Researcher: An arginine on a loop of the target, the mRNA interferase RelE/StbE from Halanaerobiales, sits among acidic side chains from a 78-residue minibinder.

The target sequence is: MKLKFHPEVKNDIDNLDGSVKPRLKSTLNKIKRSPELGKPLGNKSGIDLSGCLKIYFYRKKYRVVYQIMNEEEVMVWSVGKREDQVVYISAYKRILEKGR

The starting binder is: QLEKNLSPAGRELVRLVRQDQAEDAAKDPNSPAAQQRRVVYESMLAIVEKFPGLSDAAFESLIDAFVDAVFLIDEAND

In silico complex, binder last:
């Protein structure tokens, strides 16, 4: 599978501590190999991420929100800390803006 | 010592393993998850010690395997 990234994900990654970035890289490689391993998201408190998946990484402190777009492509919508709903809000906004 | 003749990815693998060892020691070193992760740590360091001349690509694959193994251990103990 090919990973595509929403442009604002660069900022999500740049905000991570340097110690987190190598673990994210390996987690993205896992998503590329086996995108079905993520847990399905749904509608929670008006934030509808149905059709998206999440995967936790680095002691379950962080998560990636992504979507299988077709047989060849996965879109990464957001990355952030597990404790922060910002990752879900950001993914939702980016999906609405792009229509994808 | 282990780091002196390693490629950049080999040094990164050792750094990540040692960082996780330190986190386990600081938080809950005797938990079932920590005991299982220790097996992974020891295995990775043993590979680095025995095969320090591996390519960057090979060490990058080992980093992925390390991260995957820890992920599976953490999922199993959730």
């Amino acid at each position: 599978m090919k990973l595509k990234f929403h442009p604002e994900v660069k900022n999500d990654i740049d905000n991570l501590d340097g110690s987190v970035k190598p673990r994210l890289k390996s987690t993205l490689n896992k998503i590329k190999r086996s995108p079905e391993l993520g847990k399905p998201l749904g509608n929670k408190s008006g934030i509808d991420l149905s059709g998206c998946l999440k995967i936790y990484f680095y002691r379950k402190k962080y998560r990636v929100v992504y979507q299988i777009m077709n047989e060849e492509e996965v879109m990464v919508w957001s990355v952030g800390k597990r404790e922060d709903q910002v990752v879900y809000i950001s993914a939702y906004k980016r999906i609405l803006e792009k229509g994808r | 010592q282990l780091e002196k003749n390693l490629s950049p990815a080999g040094r990164e693998l050792v750094r990540l393993v040692r960082q996780d060892q330190a986190e386990d020691a600081a938080k809950d070193p005797n938990s079932p998850a920590a005991q299982q992760r220790r097996v992974v740590y020891e295995s990775m360091l043993a590979i680095v010690e025995k095969f320090p001349g591996l390519s960057d690509a090979a060490f990058e694959s080992l980093i992925d395997a390390f991260v995957d193994a820890v992920f599976l251990i953490d999922e199993a103990n959730d």

Modeller: That is the target's Arg59, on a site rich in lysine and arginine. Every structure and effect here is computed rather than measured.

Researcher: Each step changes the binder, starting from the best design so far. First come glutamate 12 to phenylalanine and glutamate 75 to leucine. Glu12 rests against the target's Pro22, while Glu75 forms salt bridges with its Lys39 and Lys60. Is predicted binding tighter?

Modeller: No, weaker, with no reliable pose. Leucine cannot pair with lysines, though either change could be responsible.

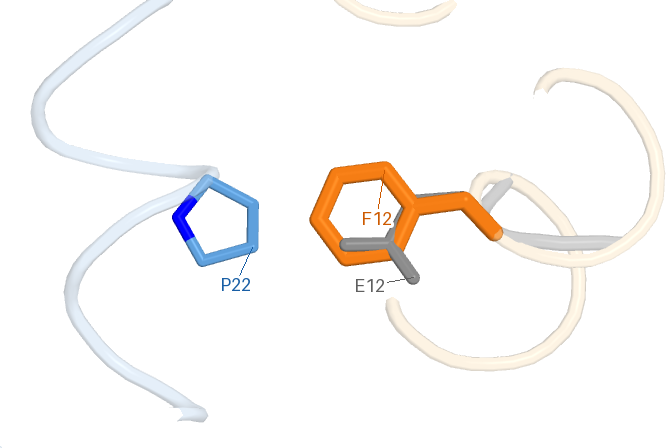
Glutamate 12 to phenylalanine is overlaid near target Pro22, with the old side chain gray, the new one orange and target residues blue. Only one of the repeated predictions is pictured each time, with dashes for its possible hydrogen bonds; the description keeps to bonds found in a majority of the models.

Researcher: What happens with valine 67 to lysine plus aspartate 68 to tryptophan? In the third helix, Val67 touches the target's Ser26, and Asp68 pairs with its Lys30 and Arg33.

Modeller: Predicted affinity falls sharply, and placement becomes uncertain. Adding a positive charge while removing a negative one probably suits this basic helix poorly.

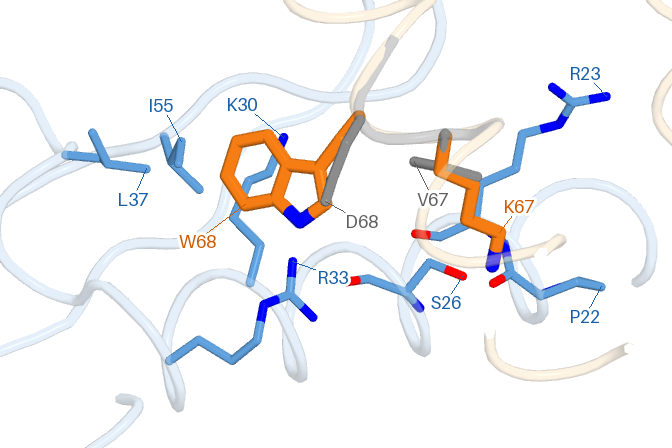
Valine 67 to lysine and aspartate 68 to tryptophan are overlaid near target Ser26, Lys30 and Arg33.

Researcher: How would you label tyrosine 41 to alanine with aspartate 74 to proline? Tyr41 hydrogen-bonds to the target's Arg59, and Asp74 grazes that residue and Lys60.

Modeller: Strongly detrimental in the prediction, with no settled pose. Alanine loses the hydrogen bond and proline may distort the third helix, but their effects are inseparable.

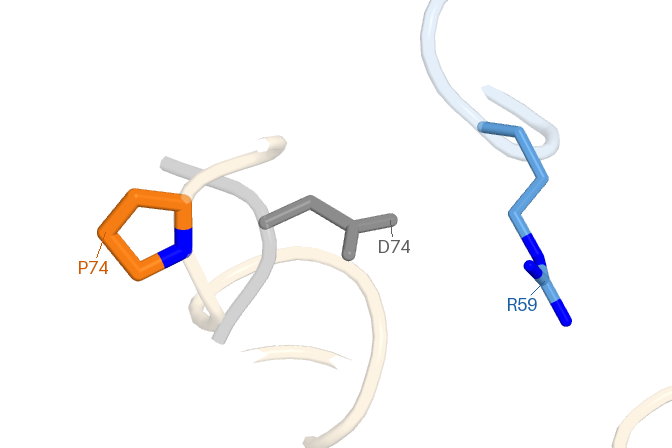
Aspartate 74 to proline is overlaid near target Arg59.

Researcher: In the first helix, Glu23 lies against the target's Tyr58, hydrogen-bonds to it and pairs with Lys61. Is it true that glutamate 23 to valine favors binding?

Modeller: False; it is predicted to disfavor binding, and no dependable pose emerges. Short, nonpolar valine presumably cannot replace those polar links.

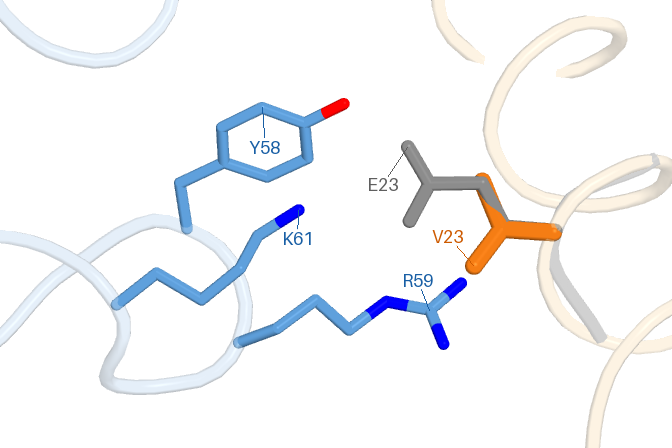
Glutamate 23 to valine is overlaid near target Tyr58, Arg59 and Lys61.

Researcher: Asp20 forms salt bridges with the target's Arg23 and Arg59, plus a backbone hydrogen bond with the latter. Does aspartate 20 to glutamine disrupt association?

Modeller: Yes, severely in the prediction, leaving the pose unresolved. Glutamine is longer and neutral, so it likely fits poorly between the arginines.

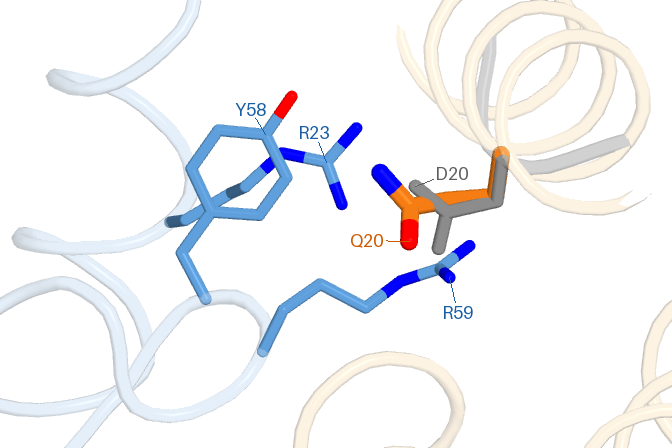
Aspartate 20 to glutamine is overlaid near target Arg23, Tyr58 and Arg59.

Researcher: Phe66, in the third helix, only brushes the target's Arg23. Which way does affinity move with phenylalanine 66 to tyrosine?

Modeller: Upward in the prediction, so Tyr66 is carried forward. It makes no lasting target contact, and the binder's Arg37 stops leaning on the target's Arg59. The contacts offer no clear explanation.

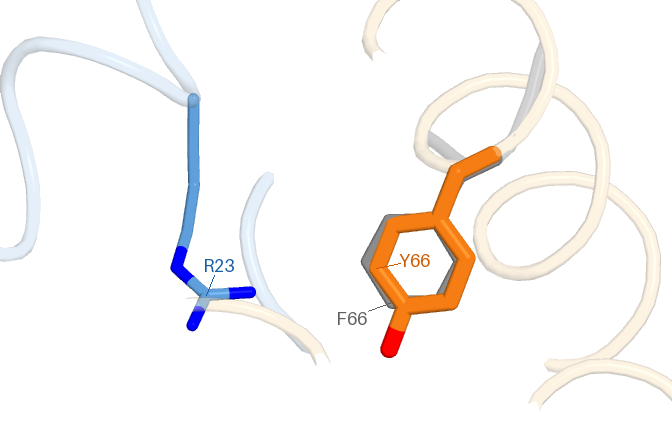
Phenylalanine 66 to tyrosine is shown near target Arg23.

Researcher: Take glutamate 12 to proline with aspartate 20 to lysine, one beside the target's Pro22, the other bridging its Arg23 and Arg59. Is binding tighter?

Modeller: No, it is predicted to be much weaker, with no trustworthy pose. Lysine probably repels the arginines, and proline may kink the first helix.

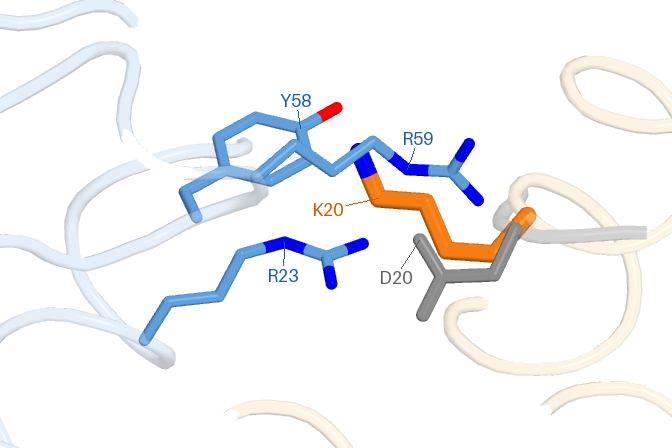
Aspartate 20 to lysine is overlaid near target Arg23, Tyr58 and Arg59.

Researcher: What does glutamate 75 to leucine do alone, at the partner of the target's Lys39 and Lys60?

Modeller: Predicted affinity drops steeply, and the pose is uncertain. This isolates the change and suggests that those salt bridges help secure the third helix.

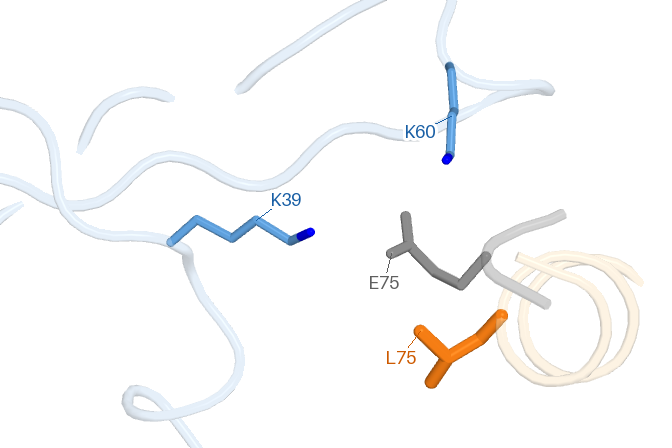
Glutamate 75 to leucine is shown near target Lys39 and Lys60.

Researcher: What label fits aspartate 20 to threonine with aspartate 78 to tryptophan? Asp20 bridges the target's Arg23 and Arg59, and the terminal Asp78 lies against its Lys60 in a salt bridge.

Modeller: Highly detrimental, as computed, with no clear pose. Both changes remove acids from basic partners, so either could account for it.

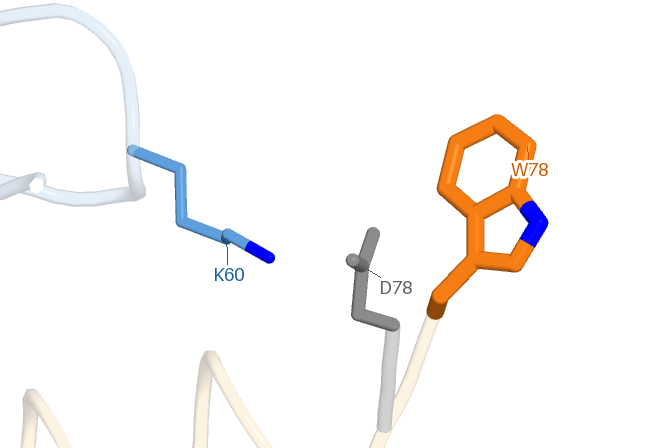
Aspartate 78 to tryptophan is overlaid near target Lys60.

Researcher: Is it true that glutamate 12 to lysine, against the target's Pro22, favors binding?

Modeller: False; it strongly disfavors predicted binding, and placement is unreliable. Glu12 has no salt bridge to lose, so repulsion from the target's nearby Lys25 is a plausible cause.

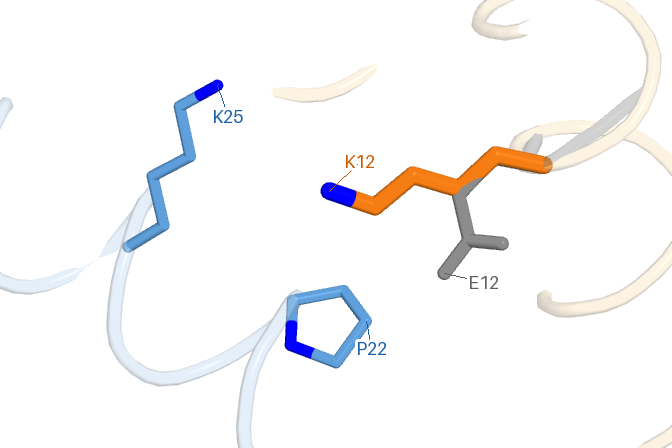
Glutamate 12 to lysine is overlaid near target Pro22 and Lys25.

Researcher: Val67 touches the target's Ser26, and Phe71 rests on its Lys30 and Ile55. Does valine 67 to serine with phenylalanine 71 to leucine disrupt association?

Modeller: Yes, badly in the prediction, with no firm pose. Both side chains shrink, perhaps giving up packing without gaining anything in exchange.

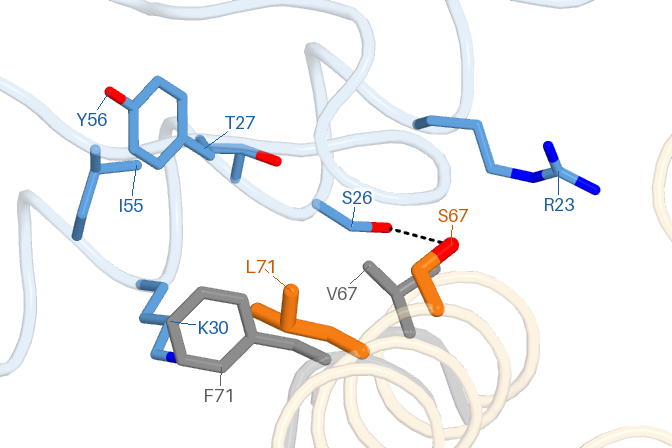
Valine 67 to serine and phenylalanine 71 to leucine are shown near target Ser26, Lys30 and Ile55.

Researcher: Where does affinity go with phenylalanine 51 to tyrosine and phenylalanine 71 to aspartate? Phe51 is in a loop without lasting target contact, and Phe71 lies on the target's Lys30 and Ile55.

Modeller: Sharply upward in the prediction, and both are kept. Tyr51 makes no lasting contact either, while Asp71 meets the target's Phe57 and hydrogen-bonds to its Tyr58 backbone. The binder's Asp74 and Glu75 settle against the target's Arg59 and Lys60, respectively, though its Tyr41 releases Arg59 and its Leu16 leaves Arg23. A small acid may seat the helix closer to this basic loop, but neither change is isolated.

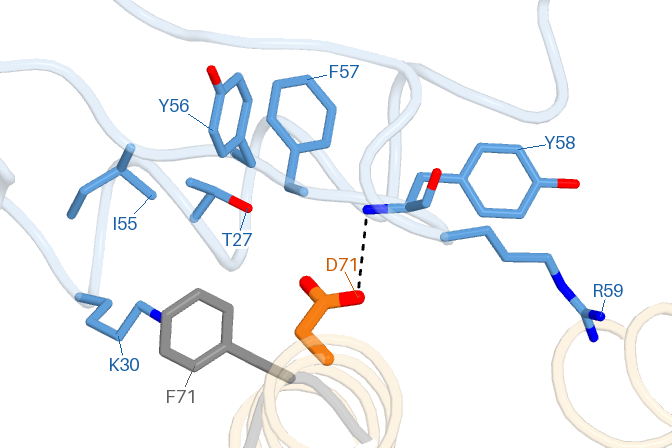
Phenylalanine 71 to aspartate is shown near target Lys30, Ile55, Phe57 and Tyr58.

Researcher: Glu49, in the second helix, has no persistent target contact. Does glutamate 49 to lysine tighten binding?

Modeller: No, predicted binding is far weaker. Lys49 also stays clear of the target, so contacts do not explain this. A less negative overall charge might matter.

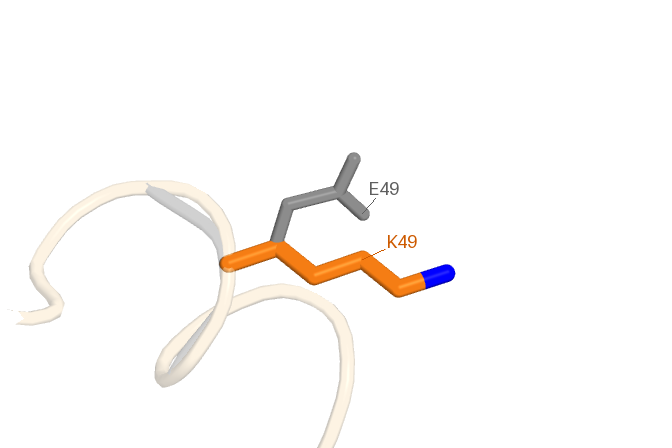
Glutamate 49 to lysine is shown with no target residue close enough to draw.

Researcher: What follows from glutamate 12 to tyrosine with glutamine 19 to lysine? Glu12 touches the target's Pro22, and Gln19 hydrogen-bonds to its Arg23.

Modeller: Predicted affinity falls a long way, with no convincing pose. Lysine beside arginine is probably unfavorable, though the bulky tyrosine may contribute.

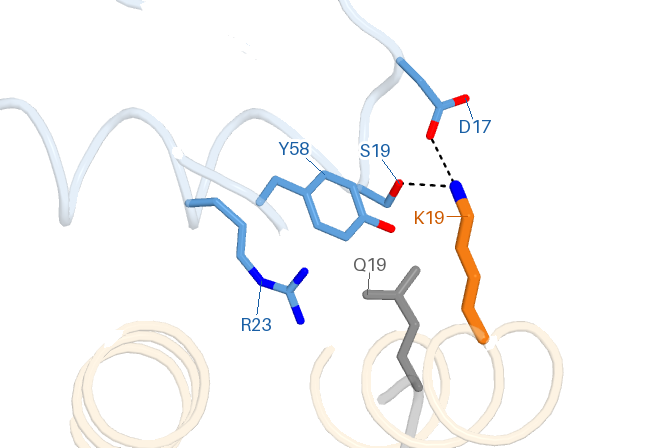
Glutamine 19 to lysine is shown near target Ser19, Arg23 and Tyr58.

Researcher: How would you label glutamate 12 to glutamine with valine 67 to asparagine? Glu12 rests on the target's Pro22, and Val67 now lies against its Arg23 and Ser26.

Modeller: Beneficial in the prediction, and both join the best design so far. Gln12 only skims Pro22, while Asn67 keeps valine's packing and adds hydrogen bonds to Arg23 and Ser26. The binder's Leu16 regains the target's Arg23 as Gln19 releases it, and Asp68 trades the target's Lys30 for Arg33. The added hydrogen bonds may explain the gain, but the changes arrive together.

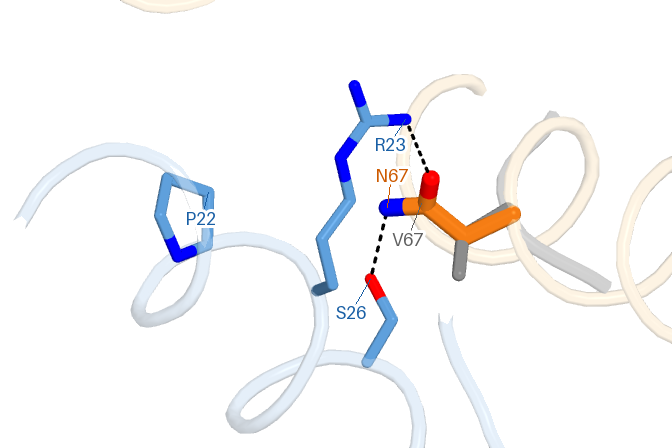
Valine 67 to asparagine is shown near target Pro22, Arg23 and Ser26.

Researcher: Glu23 now engages the target's Tyr58, Arg59 and Lys61, and Glu75 its Lys39 and Lys60. Is it true that glutamate 23 to arginine with glutamate 75 to leucine favors binding?

Modeller: False; predicted binding suffers greatly, and the pose is unresolved. Leucine has already hurt alone, and arginine likely adds repulsion.

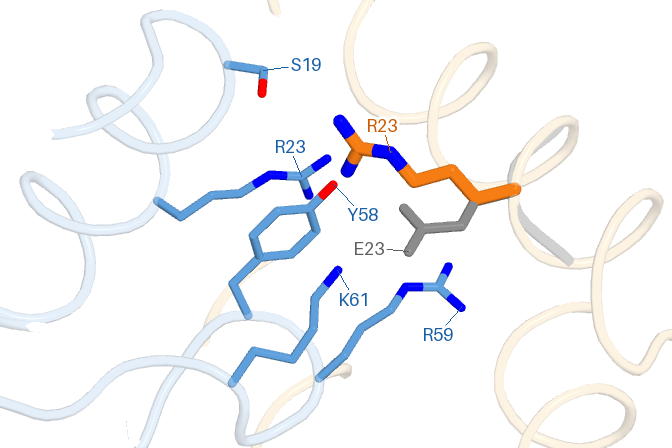
Glutamate 23 to arginine is overlaid near target Tyr58, Arg59 and Lys61.

Researcher: Gln12 skims the target's Pro22, and Asp20 still bridges its Arg23 and Arg59. Does glutamine 12 to tyrosine with aspartate 20 to glutamate disrupt association?

Modeller: Yes, heavily in the prediction, with no reliable placement. Glutamate keeps the charge, so length may matter at position 20, unless the tyrosine is responsible.

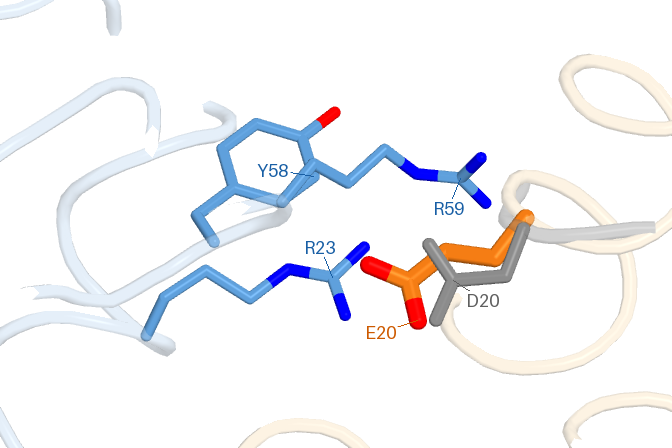
Aspartate 20 to glutamate is overlaid near target Arg23, Tyr58 and Arg59.

Researcher: Tyr66 brushes the target's Arg23, and Asn67 hydrogen-bonds to its Arg23 and Ser26. Which way does affinity move with tyrosine 66 to tryptophan and asparagine 67 to glutamine?

Modeller: Steeply downward in the prediction. Trp66 still only brushes Arg23, and Gln67 keeps the packing but loses the hydrogen bonds. The binder's Asp20 loses its salt bridge to the target's Arg59, and Asp71 leaves the target's Phe57. New polar links from the binder's Gln19, Tyr41 and Glu60 apparently fail to compensate. The larger side chains may shift the fit.

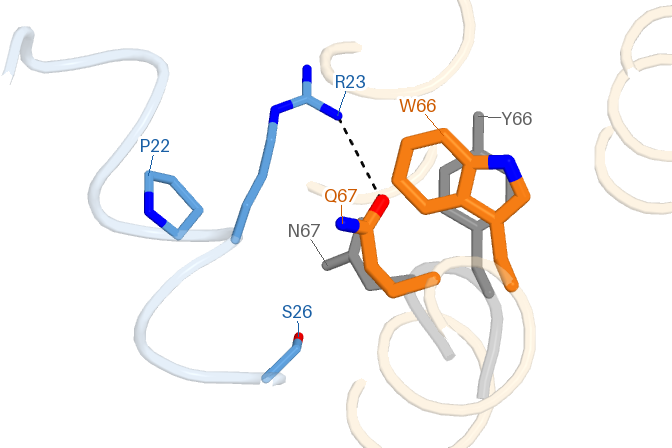
Tyrosine 66 to tryptophan and asparagine 67 to glutamine are shown near target Pro22, Arg23 and Ser26.

Researcher: Which design is best overall?

Modeller: The one carrying Gln12, Tyr51, Tyr66, Asn67 and Asp71. It has a confidently modelled interface and is predicted to bind far better than the start.

Its sequence is: QLEKNLSPAGRQLVRLVRQDQAEDAAKDPNSPAAQQRRVVYESMLAIVEKYPGLSDAAFESLIDAYNDAVDLIDEAND

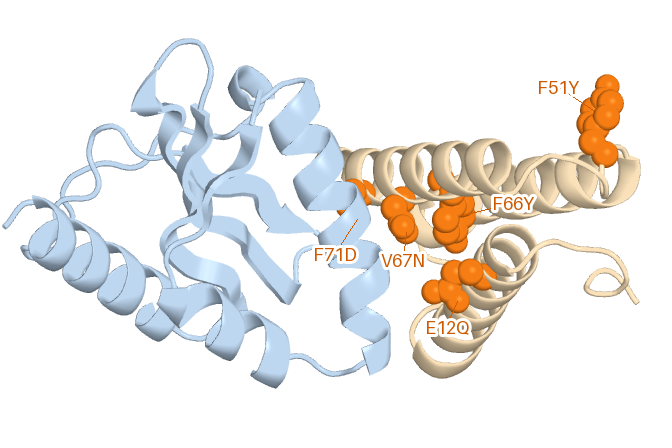
The final complex shows the target in pale blue and the binder in pale orange, with changed side chains as orange spheres.

Researcher: What does this target want from a binder?

Modeller: The predictions favor well-placed acids. On the binder's first helix, Asp20, Glu23 and Asp24 gather around the target's Arg59, with Asp20 also reaching Arg23 and Glu23 reaching Lys61. Leu16 supplies nonpolar packing against the target's Pro22 and Arg23.

On the third helix, they favor short polar side chains: Asp64 and Asn67 at the target's Ser26, Asp68 at its Arg33, and Asp71 and Asp74 along the backbone of its Tyr58 and Arg59. Glu75 and the terminal Asp78 pair with the target's Lys60 and nearby basic residues. Tyr66 is favored too, for unclear reasons.

The predictions argue against neutralizing binder positions 20, 23 or 75, and against adding positive charge, even away from the interface. Prolines in helices and longer side chains at 20 or 67 also look risky, although that evidence comes mostly from paired changes.